# Side-chain swaps in a minibinder against an anti-sigma factor antagonist

The binder covers a mostly helical surface of an anti-sigma factor antagonist from an Armatimonadota bacterium. Leucines and a phenylalanine lie there among serines, a histidine and several charged residues, with neighboring loops completing the site.

Target sequence: MAEAWRVSRLQIEVKYQDNIPIIAASGECDLITSRKLKETIDNLIATGHCKIIFDFTNMTYIDSSGFRTLLDAKKKTSLKGGDIVLVSPSSPVERVYKLLHLDELIVRTDEVESAVQKLETLSCS

Starting minibinder, 68 residues: MTEEEKYEKVKIDLEMFLEVQEIRAKKKGKKPKYTKEELEKDLKEFREGKKTPEDLEEGREKYRKKLN

Folding the sequences together gives this model.
């Protein structure tokens, strides 16, 4: 019961544009709820995706546990010649992103279309 | 949050910090001062009750400033 309510604080929808998956996540991503995000990422990579967009427009809270999943995704996709892009983080999310110096590591765009354009140039192996 | 969850969060914080510092240092042509040995020491001291999560965050900030 307690774990179920913790997981429900994060909602994930997977969409596609030009065959690139977009993880649209809303709500709160912390130690517990980030497990759902990790599972989503792992499933996409296991099915052959090497380019992933994280649409954080509606993310209201994230901590290091949540961002760890993005770094892990970047590592896994990069091994196959791909990458990830973070799109439209809200102010509180953007503050954590910059505080952790992830702006030096993870590409960020204001719009999904820009993220698609950056990722389309990559050749996955 | 259970004690196991608190430990797991501290471990994730330290592991992520180690990885980010390594990447940032490499990009700057520098050797990272925070190492896996330092991570293991910090985690041990947390488990022994010698450091709080706040103490560990203070330590991380000092390393960030050295690299900034």
């Amino acid at each position: 019961m307690a774990e179920a309510w913790r997981v429900s604080r994060l909602q994930i929808e997977v969409k596609y544009q030009d065959n690139i998956p977009i993880i649209a996540a809303s709500g709160e991503c912390d130690l517990i709820t980030s497990r759902k995000l990790k599972e989503t990422i792992d499933n996409l990579i296991a099915t052959g995706h090497c380019k992933i967009i994280f649409d954080f427009t509606n993310m209201t809270y994230i901590d290091s546990s949540g961002f760890r999943t993005l770094l892990d995704a970047k590592k896994k996709t990069s091994l196959k010649g791909g990458d990830i892009v973070l799109v439209s983080p809200s102010s509180p999310v953007e503050r954590v992103y910059k505080l952790l110096h992830l702006d030096e590591l993870i590409v960020r765009t204001d719009e999904v279309e820009s993220a698609v354009q950056k990722l389309e140039t990559l050749s996955c192996s | 949050m259970t004690e196991e969850e608190k430990y797991e969060k501290v471990k994730i914080d330290l592991e992520m910090f180690l990885e980010v510092q390594e990447i940032r240092a490499k990009k700057k042509g520098k050797k990272p001062k925070y190492t896996k040995e330092e991570l293991e020491k910090d985690l041990k001291e947390f488990r022994e009750g010698k450091k709080t999560p706040e103490d560990l965050e203070e330590g991380r900030e000092k390393y960030r400033k050295k690299l900034n």

All structures and outcomes here come from modeling, so each verdict on binding is a prediction rather than a measurement.

The binder's first helix runs from target Leu31, past Ser64 and Arg68, to Glu104 and Leu105. Each trial modifies, and is compared with, the reference: the best design so far, initially the starting sequence.

## Trial 1: E8V and R64I

The model says E8V with R64I weakens the interface. Binder Glu8 rests against target Leu31 and forms a salt bridge with target Arg35, whereas valine loses the bridge and only grazes the leucine. On the binder's third helix, Arg64 brushes target Leu99, Leu100 and His101, and isoleucine settles against the histidine. The lost bridge may matter, but neither swap is isolated. Both are dropped.

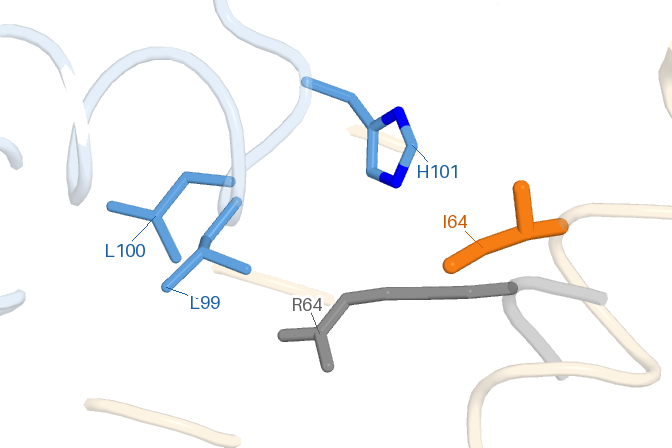
R64I near target Leu99, Leu100 and His101, with the old side chain gray, the new one orange and target residues blue. Here and below, any dashes link polar atoms that lie close in one sampled model; the description keeps to bonds found in a majority of the models.

## Trial 2: D13L

For this binder, D13L is predicted to hinder binding severely. Binder Asp13 hydrogen-bonds to target Ser64, while leucine only skims that serine and target Leu99 and Leu100. Binder Glu5 and Glu8 also lose their packing against target Leu31. Giving up a hydrogen bond for so little packing probably explains the decline, and Asp13 stays.

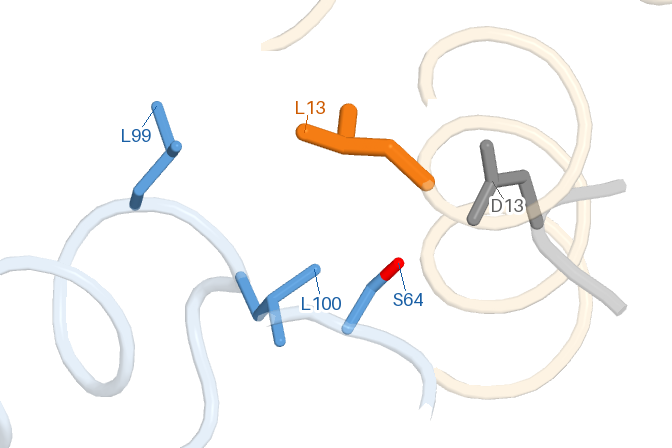
D13L beside target Ser64, Leu99 and Leu100.

## Trial 3: K9P and R64Q

K9P with R64Q registers as a large predicted regression from the reference. Binder Lys9 lies against target Leu31, but proline makes no lasting contact, and binder Glu8 loses its bridge to target Arg35. Binder Gln64 gains a hydrogen bond to target His101. Proline lacks a backbone amide hydrogen and may distort the first helix. Neither swap is kept.

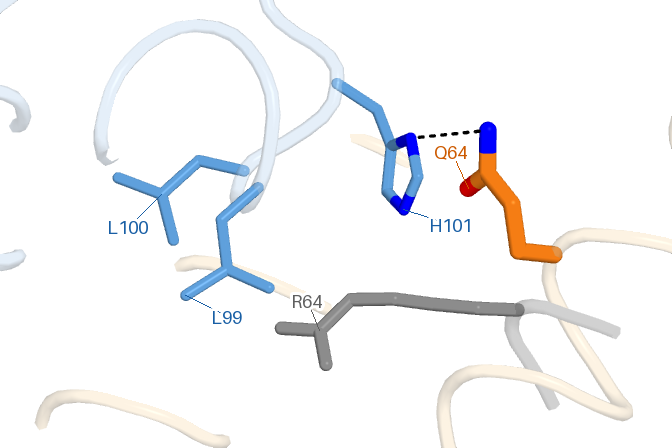
R64Q with target Leu99, Leu100 and His101.

## Trial 4: E8Y and V20A

Think of E8Y with V20A as a major downgrade to predicted binding. In the reference, binder Glu8 engages target Leu31 and Arg35, and binder Val20 meets target Leu105. The variant cannot be placed reliably, so its contacts are unknown. Alanine may be too short to cover the leucine, but the cause is unresolved and the pair is discarded.

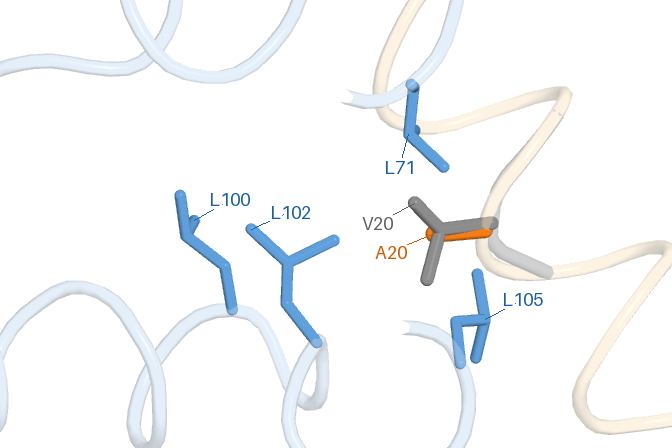
V20A laid onto the earlier design's pose, near target Leu71, Leu100, Leu102 and Leu105.

## Trial 5: M16I and R64W

According to the model, M16I with R64W strengthens the interface. Binder Met16 reaches target Ser64, Phe67, Arg68, Leu100 and Leu102, while isoleucine contacts target Ser64, Leu71 and Leu100. Binder Trp64 replaces arginine's glancing contacts with packing against target His101 and Glu104. Binder Lys9 and Lys27 gain salt bridges to target Asp63 and Glu104, respectively. Either the less flexible isoleucine or the broad indole ring could be responsible, and both enter the reference.

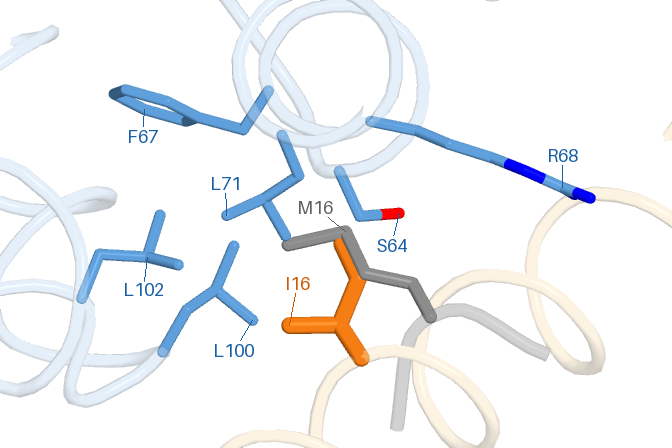
M16I among target Ser64, Phe67, Arg68, Leu71, Leu100 and Leu102.

## Trial 6: I16E and R24K

In this binder, I16E with R24K is expected to hinder binding greatly. Of isoleucine's partners, binder Glu16 retains only target Leu71. Binder Lys24 trades arginine's bridge to target Glu104 for one to target Asp103, adding hydrogen bonds to the target backbone. A carboxylate among leucines is the likelier cost, since it must shed water, though the swaps are not separated. The reference stands.

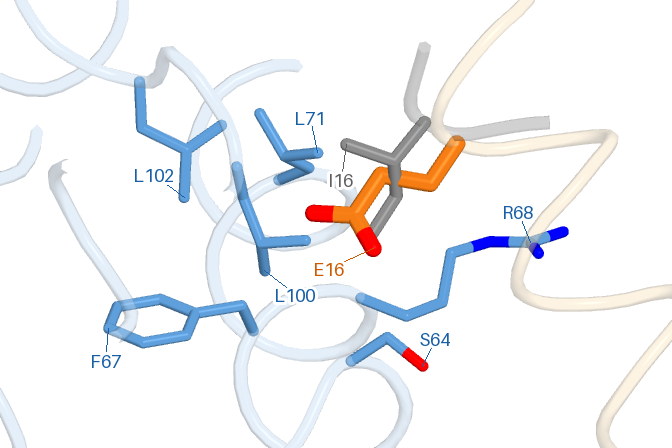
I16E facing target Phe67, Leu71, Leu100 and Leu102.

## Trial 7: K9V

K9V is a computed improvement on the reference. Binder Lys9 touches and forms a salt bridge with target Asp63, whereas valine sits only loosely by target Leu31, Asp63 and Ser64. These contacts do not explain the gain. Val9 is carried forward.

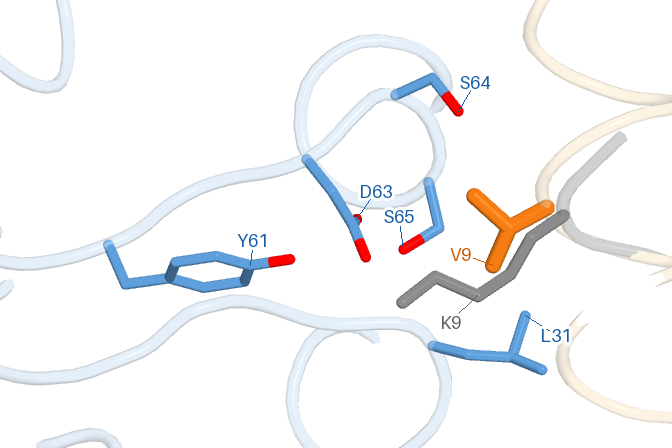
K9V near target Leu31, Tyr61, Asp63, Ser64 and Ser65.

## Trial 8: I12V

I12V amounts to a downgrade in modeled binding. Binder Ile12 covers target Ser64, Ser65 and Arg68, and valine, one carbon smaller, no longer reaches Ser65. That extra carbon appears to fill useful space, so isoleucine stays.

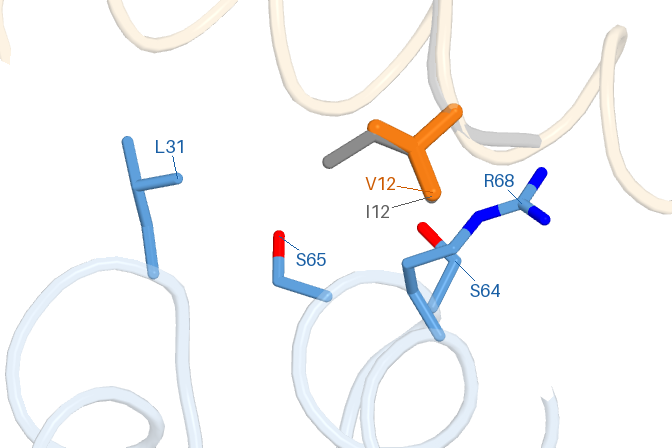
I12V against target Leu31, Ser64, Ser65 and Arg68.

## Trial 9: E19I and K27L

The model says E19I with K27L sharply weakens the interface. Binder Glu19 pairs with target Lys75, and binder Lys27 engages both the carboxylate and backbone of target Glu104. Aliphatic side chains can supply neither salt bridge, a plausible cause, although no trustworthy arrangement of the complex emerges. Both swaps are set aside.

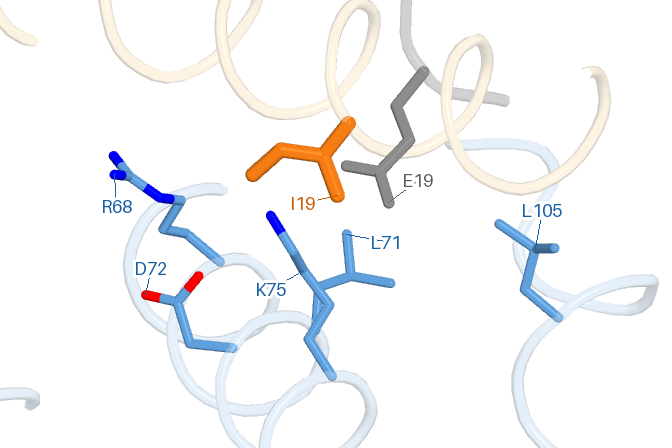
E19I with target Arg68, Leu71, Asp72, Lys75 and Leu105.

## Trial 10: E19Q and K27E

For this binder, E19Q with K27E hinders predicted binding. Binder Gln19 keeps glutamate's contact with target Leu105 but loses the bridge to target Lys75. Binder Glu27 puts a negative charge beside target Glu104, where lysine offers a positive one. Lost attraction and added repulsion may both contribute, and the reference is unchanged.

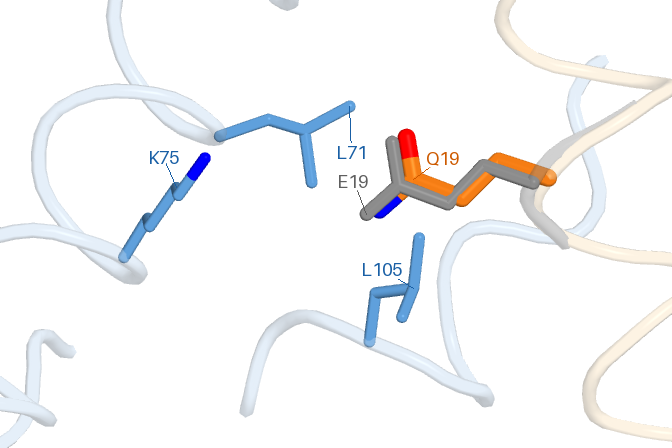
E19Q beside target Leu71, Lys75 and Leu105.

## Trial 11: R24Y and E61R

R24Y with E61R comes out as a modeled regression. Binder Tyr24 still leans on target Glu104 but lacks arginine's salt bridge. On the third helix, binder Glu61 hydrogen-bonds to target His101, whereas arginine finds no stable partner. Either missing polar link could account for the result, and neither swap is retained.

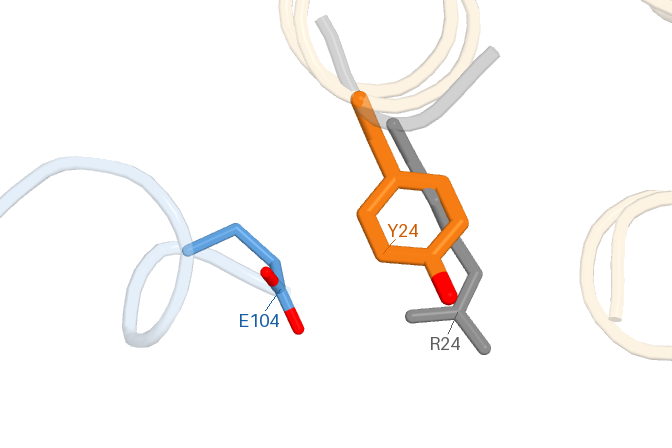
R24Y next to target Glu104.

## Trial 12: K27E

Think of K27E alone as a downgrade to expected binding. Binder Lys27 gives up its salt bridge and its hydrogen bond to the backbone of target Glu104, leaving two carboxylates close together. This suggests that the charge reversal could account for trial 10 without E19Q. Lys27 remains.

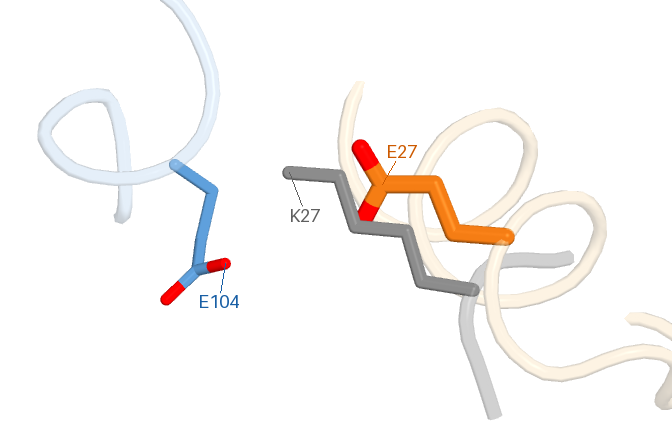
K27E next to target Glu104.

## Trial 13: R24D and E61S

In the model, R24D with E61S greatly weakens the interface. Binder Asp24 confronts target Glu104 with a like charge in place of a salt bridge, and binder Ser61 loses glutamate's hydrogen bond to target His101. Repulsion may explain why this pair fares worse than that of trial 11, which removes the same links. Both swaps are dropped.

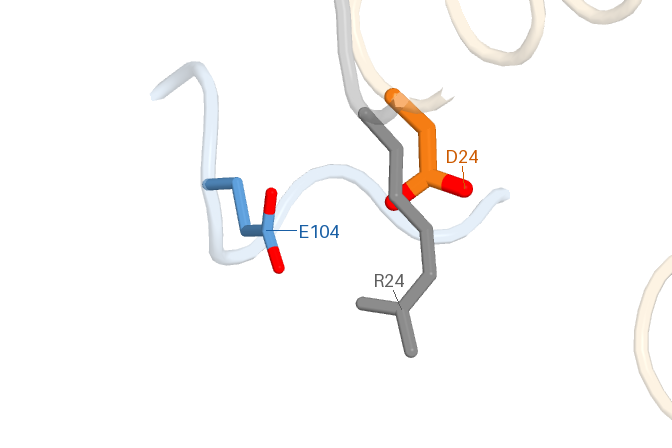
R24D beside target Glu104.

## Trial 14: I23L

For this binder, I23L is predicted to be roughly binding-neutral. Binder Ile23 contacts target Leu105, and leucine does likewise while also touching target Glu104. Either isomer seems to cover this spot adequately, and the reference keeps isoleucine.

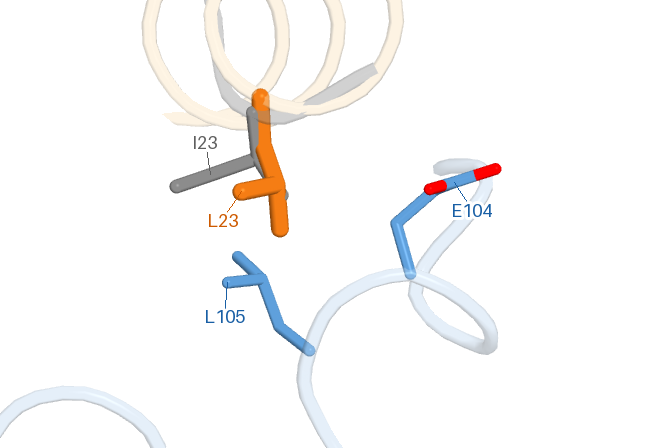
I23L with target Glu104 and Leu105.

## Trial 15: D42E and P53L

D42E with P53L yields essentially no computed change from the reference. Binder positions 42, on the second helix, and 53, on the third, make no persistent target contact before or after, which probably explains the tolerance. Neither swap is adopted.

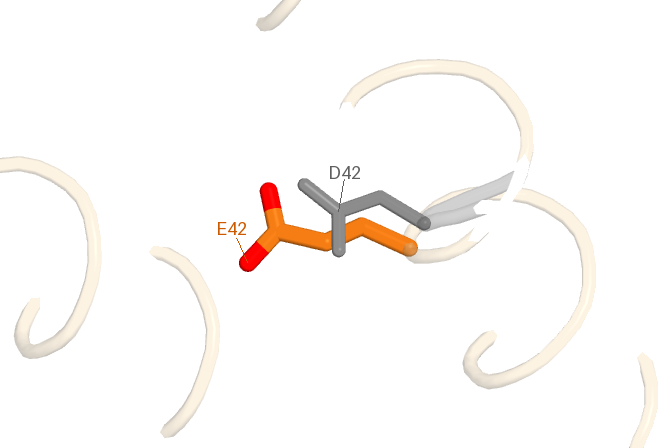
D42E, with no target residue close enough to draw.

## Trial 16: E8N and E57D

E8N with E57D reads as a downgrade to predicted binding. Binder Glu8 and Glu57 lie against target Leu31 and Leu99, respectively. Asparagine hardly reaches the former, and aspartate loses the latter. Both replacements are shorter, suggesting that glutamate's length helps it meet these leucines. The glutamates stay.

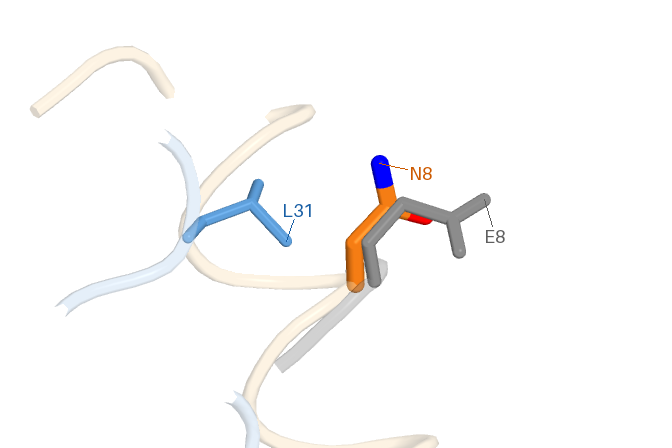
E8N near target Leu31.

## Trial 17: D13M and R60M

The model says D13M with R60M strengthens the interface. Binder Met13 loses aspartate's carboxylate but hydrogen-bonds to target Ser64 through its own backbone, a link not seen with leucine in trial 2. Binder Met60 rests on target Leu99, where arginine has no regular contact. Binder Ile16 also gains target Phe67 and Arg68, and binder Trp64 adds a hydrogen bond to target His101. Flexible nonpolar chains may let the helices seat more closely, but the credit cannot be divided. Both join the reference.

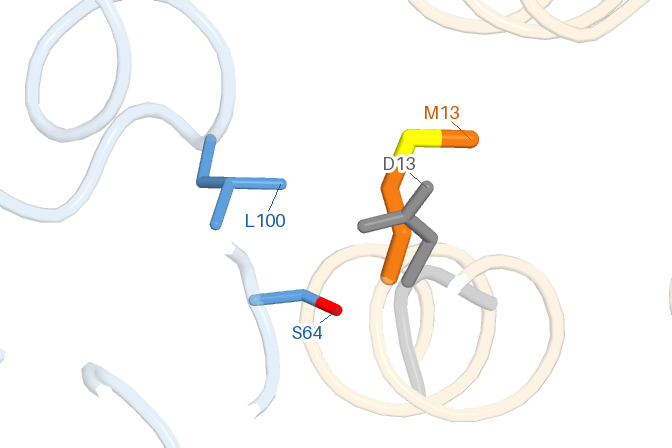
D13M beside target Ser64 and Leu100.

## Trial 18: V9H and I16Y

For this binder, V9H with I16Y is predicted to hinder binding severely. Binder Val9 now contacts target Leu31 and Asp63, with its backbone hydrogen-bonded to target Ser64. Binder Ile16 nestles among target Ser64, Phe67, Arg68, Leu71 and Leu100. Aromatic rings may crowd either site, but the variant's placement is too uncertain to tell. The reference stands.

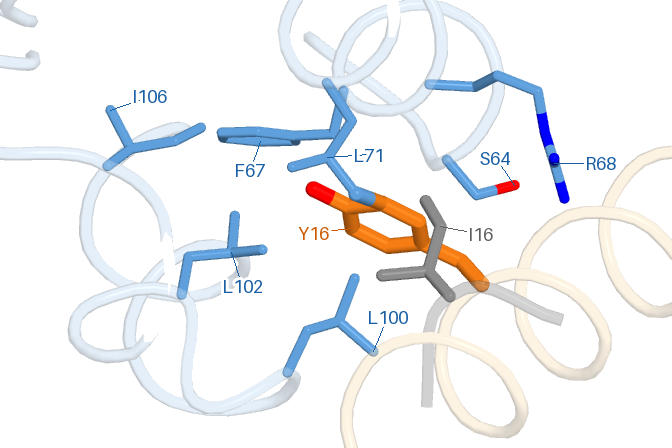
I16Y among target Phe67, Leu71, Leu100, Leu102 and Ile106.

## The design with K9V, D13M, M16I, R60M and R64W

The best design is that of trial 17. It is predicted to bind far better than the start, with a confidently modeled interface.

Final sequence: MTEEEKYEVVKIMLEIFLEVQEIRAKKKGKKPKYTKEELEKDLKEFREGKKTPEDLEEGMEKYWKKLN

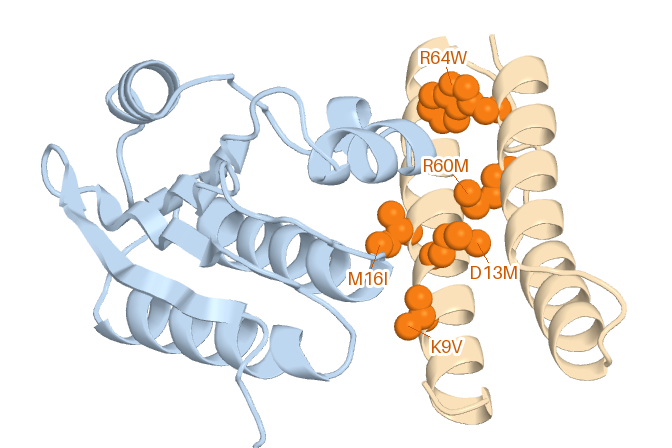
The final complex, with the target pale blue, the binder pale orange and side chains that differ from the start as orange spheres.

## What this target wants from a binder

The predictions favor a nonpolar stripe along the binder's first helix. Val9, Ile12 and Met13 gather around target Ser64, with backbone hydrogen bonds satisfying that serine. Binder Ile16 occupies the patch formed by target Phe67, Leu71 and Leu100, while binder Val20 and either isoleucine or leucine at 23 cover target Leu105.

Beside this stripe, the favored charges are complementary: binder Glu19 faces target Lys75, and binder Arg24 and Lys27 face target Glu104. From the third helix, binder Glu57 and Met60 cover target Leu99, and binder Glu61 and Trp64 engage target His101. Support for the new residues at 13, 16, 60 and 64 comes only from paired swaps.

Single-swap predictions argue against an acid at binder position 27, shortening Ile12, and leucine at 13. Paired swaps suggest, less directly, avoiding proline at 9, charge or aromatic bulk at 16, an acid at 24, and aliphatic replacements for the salt bridges at 19 and 27.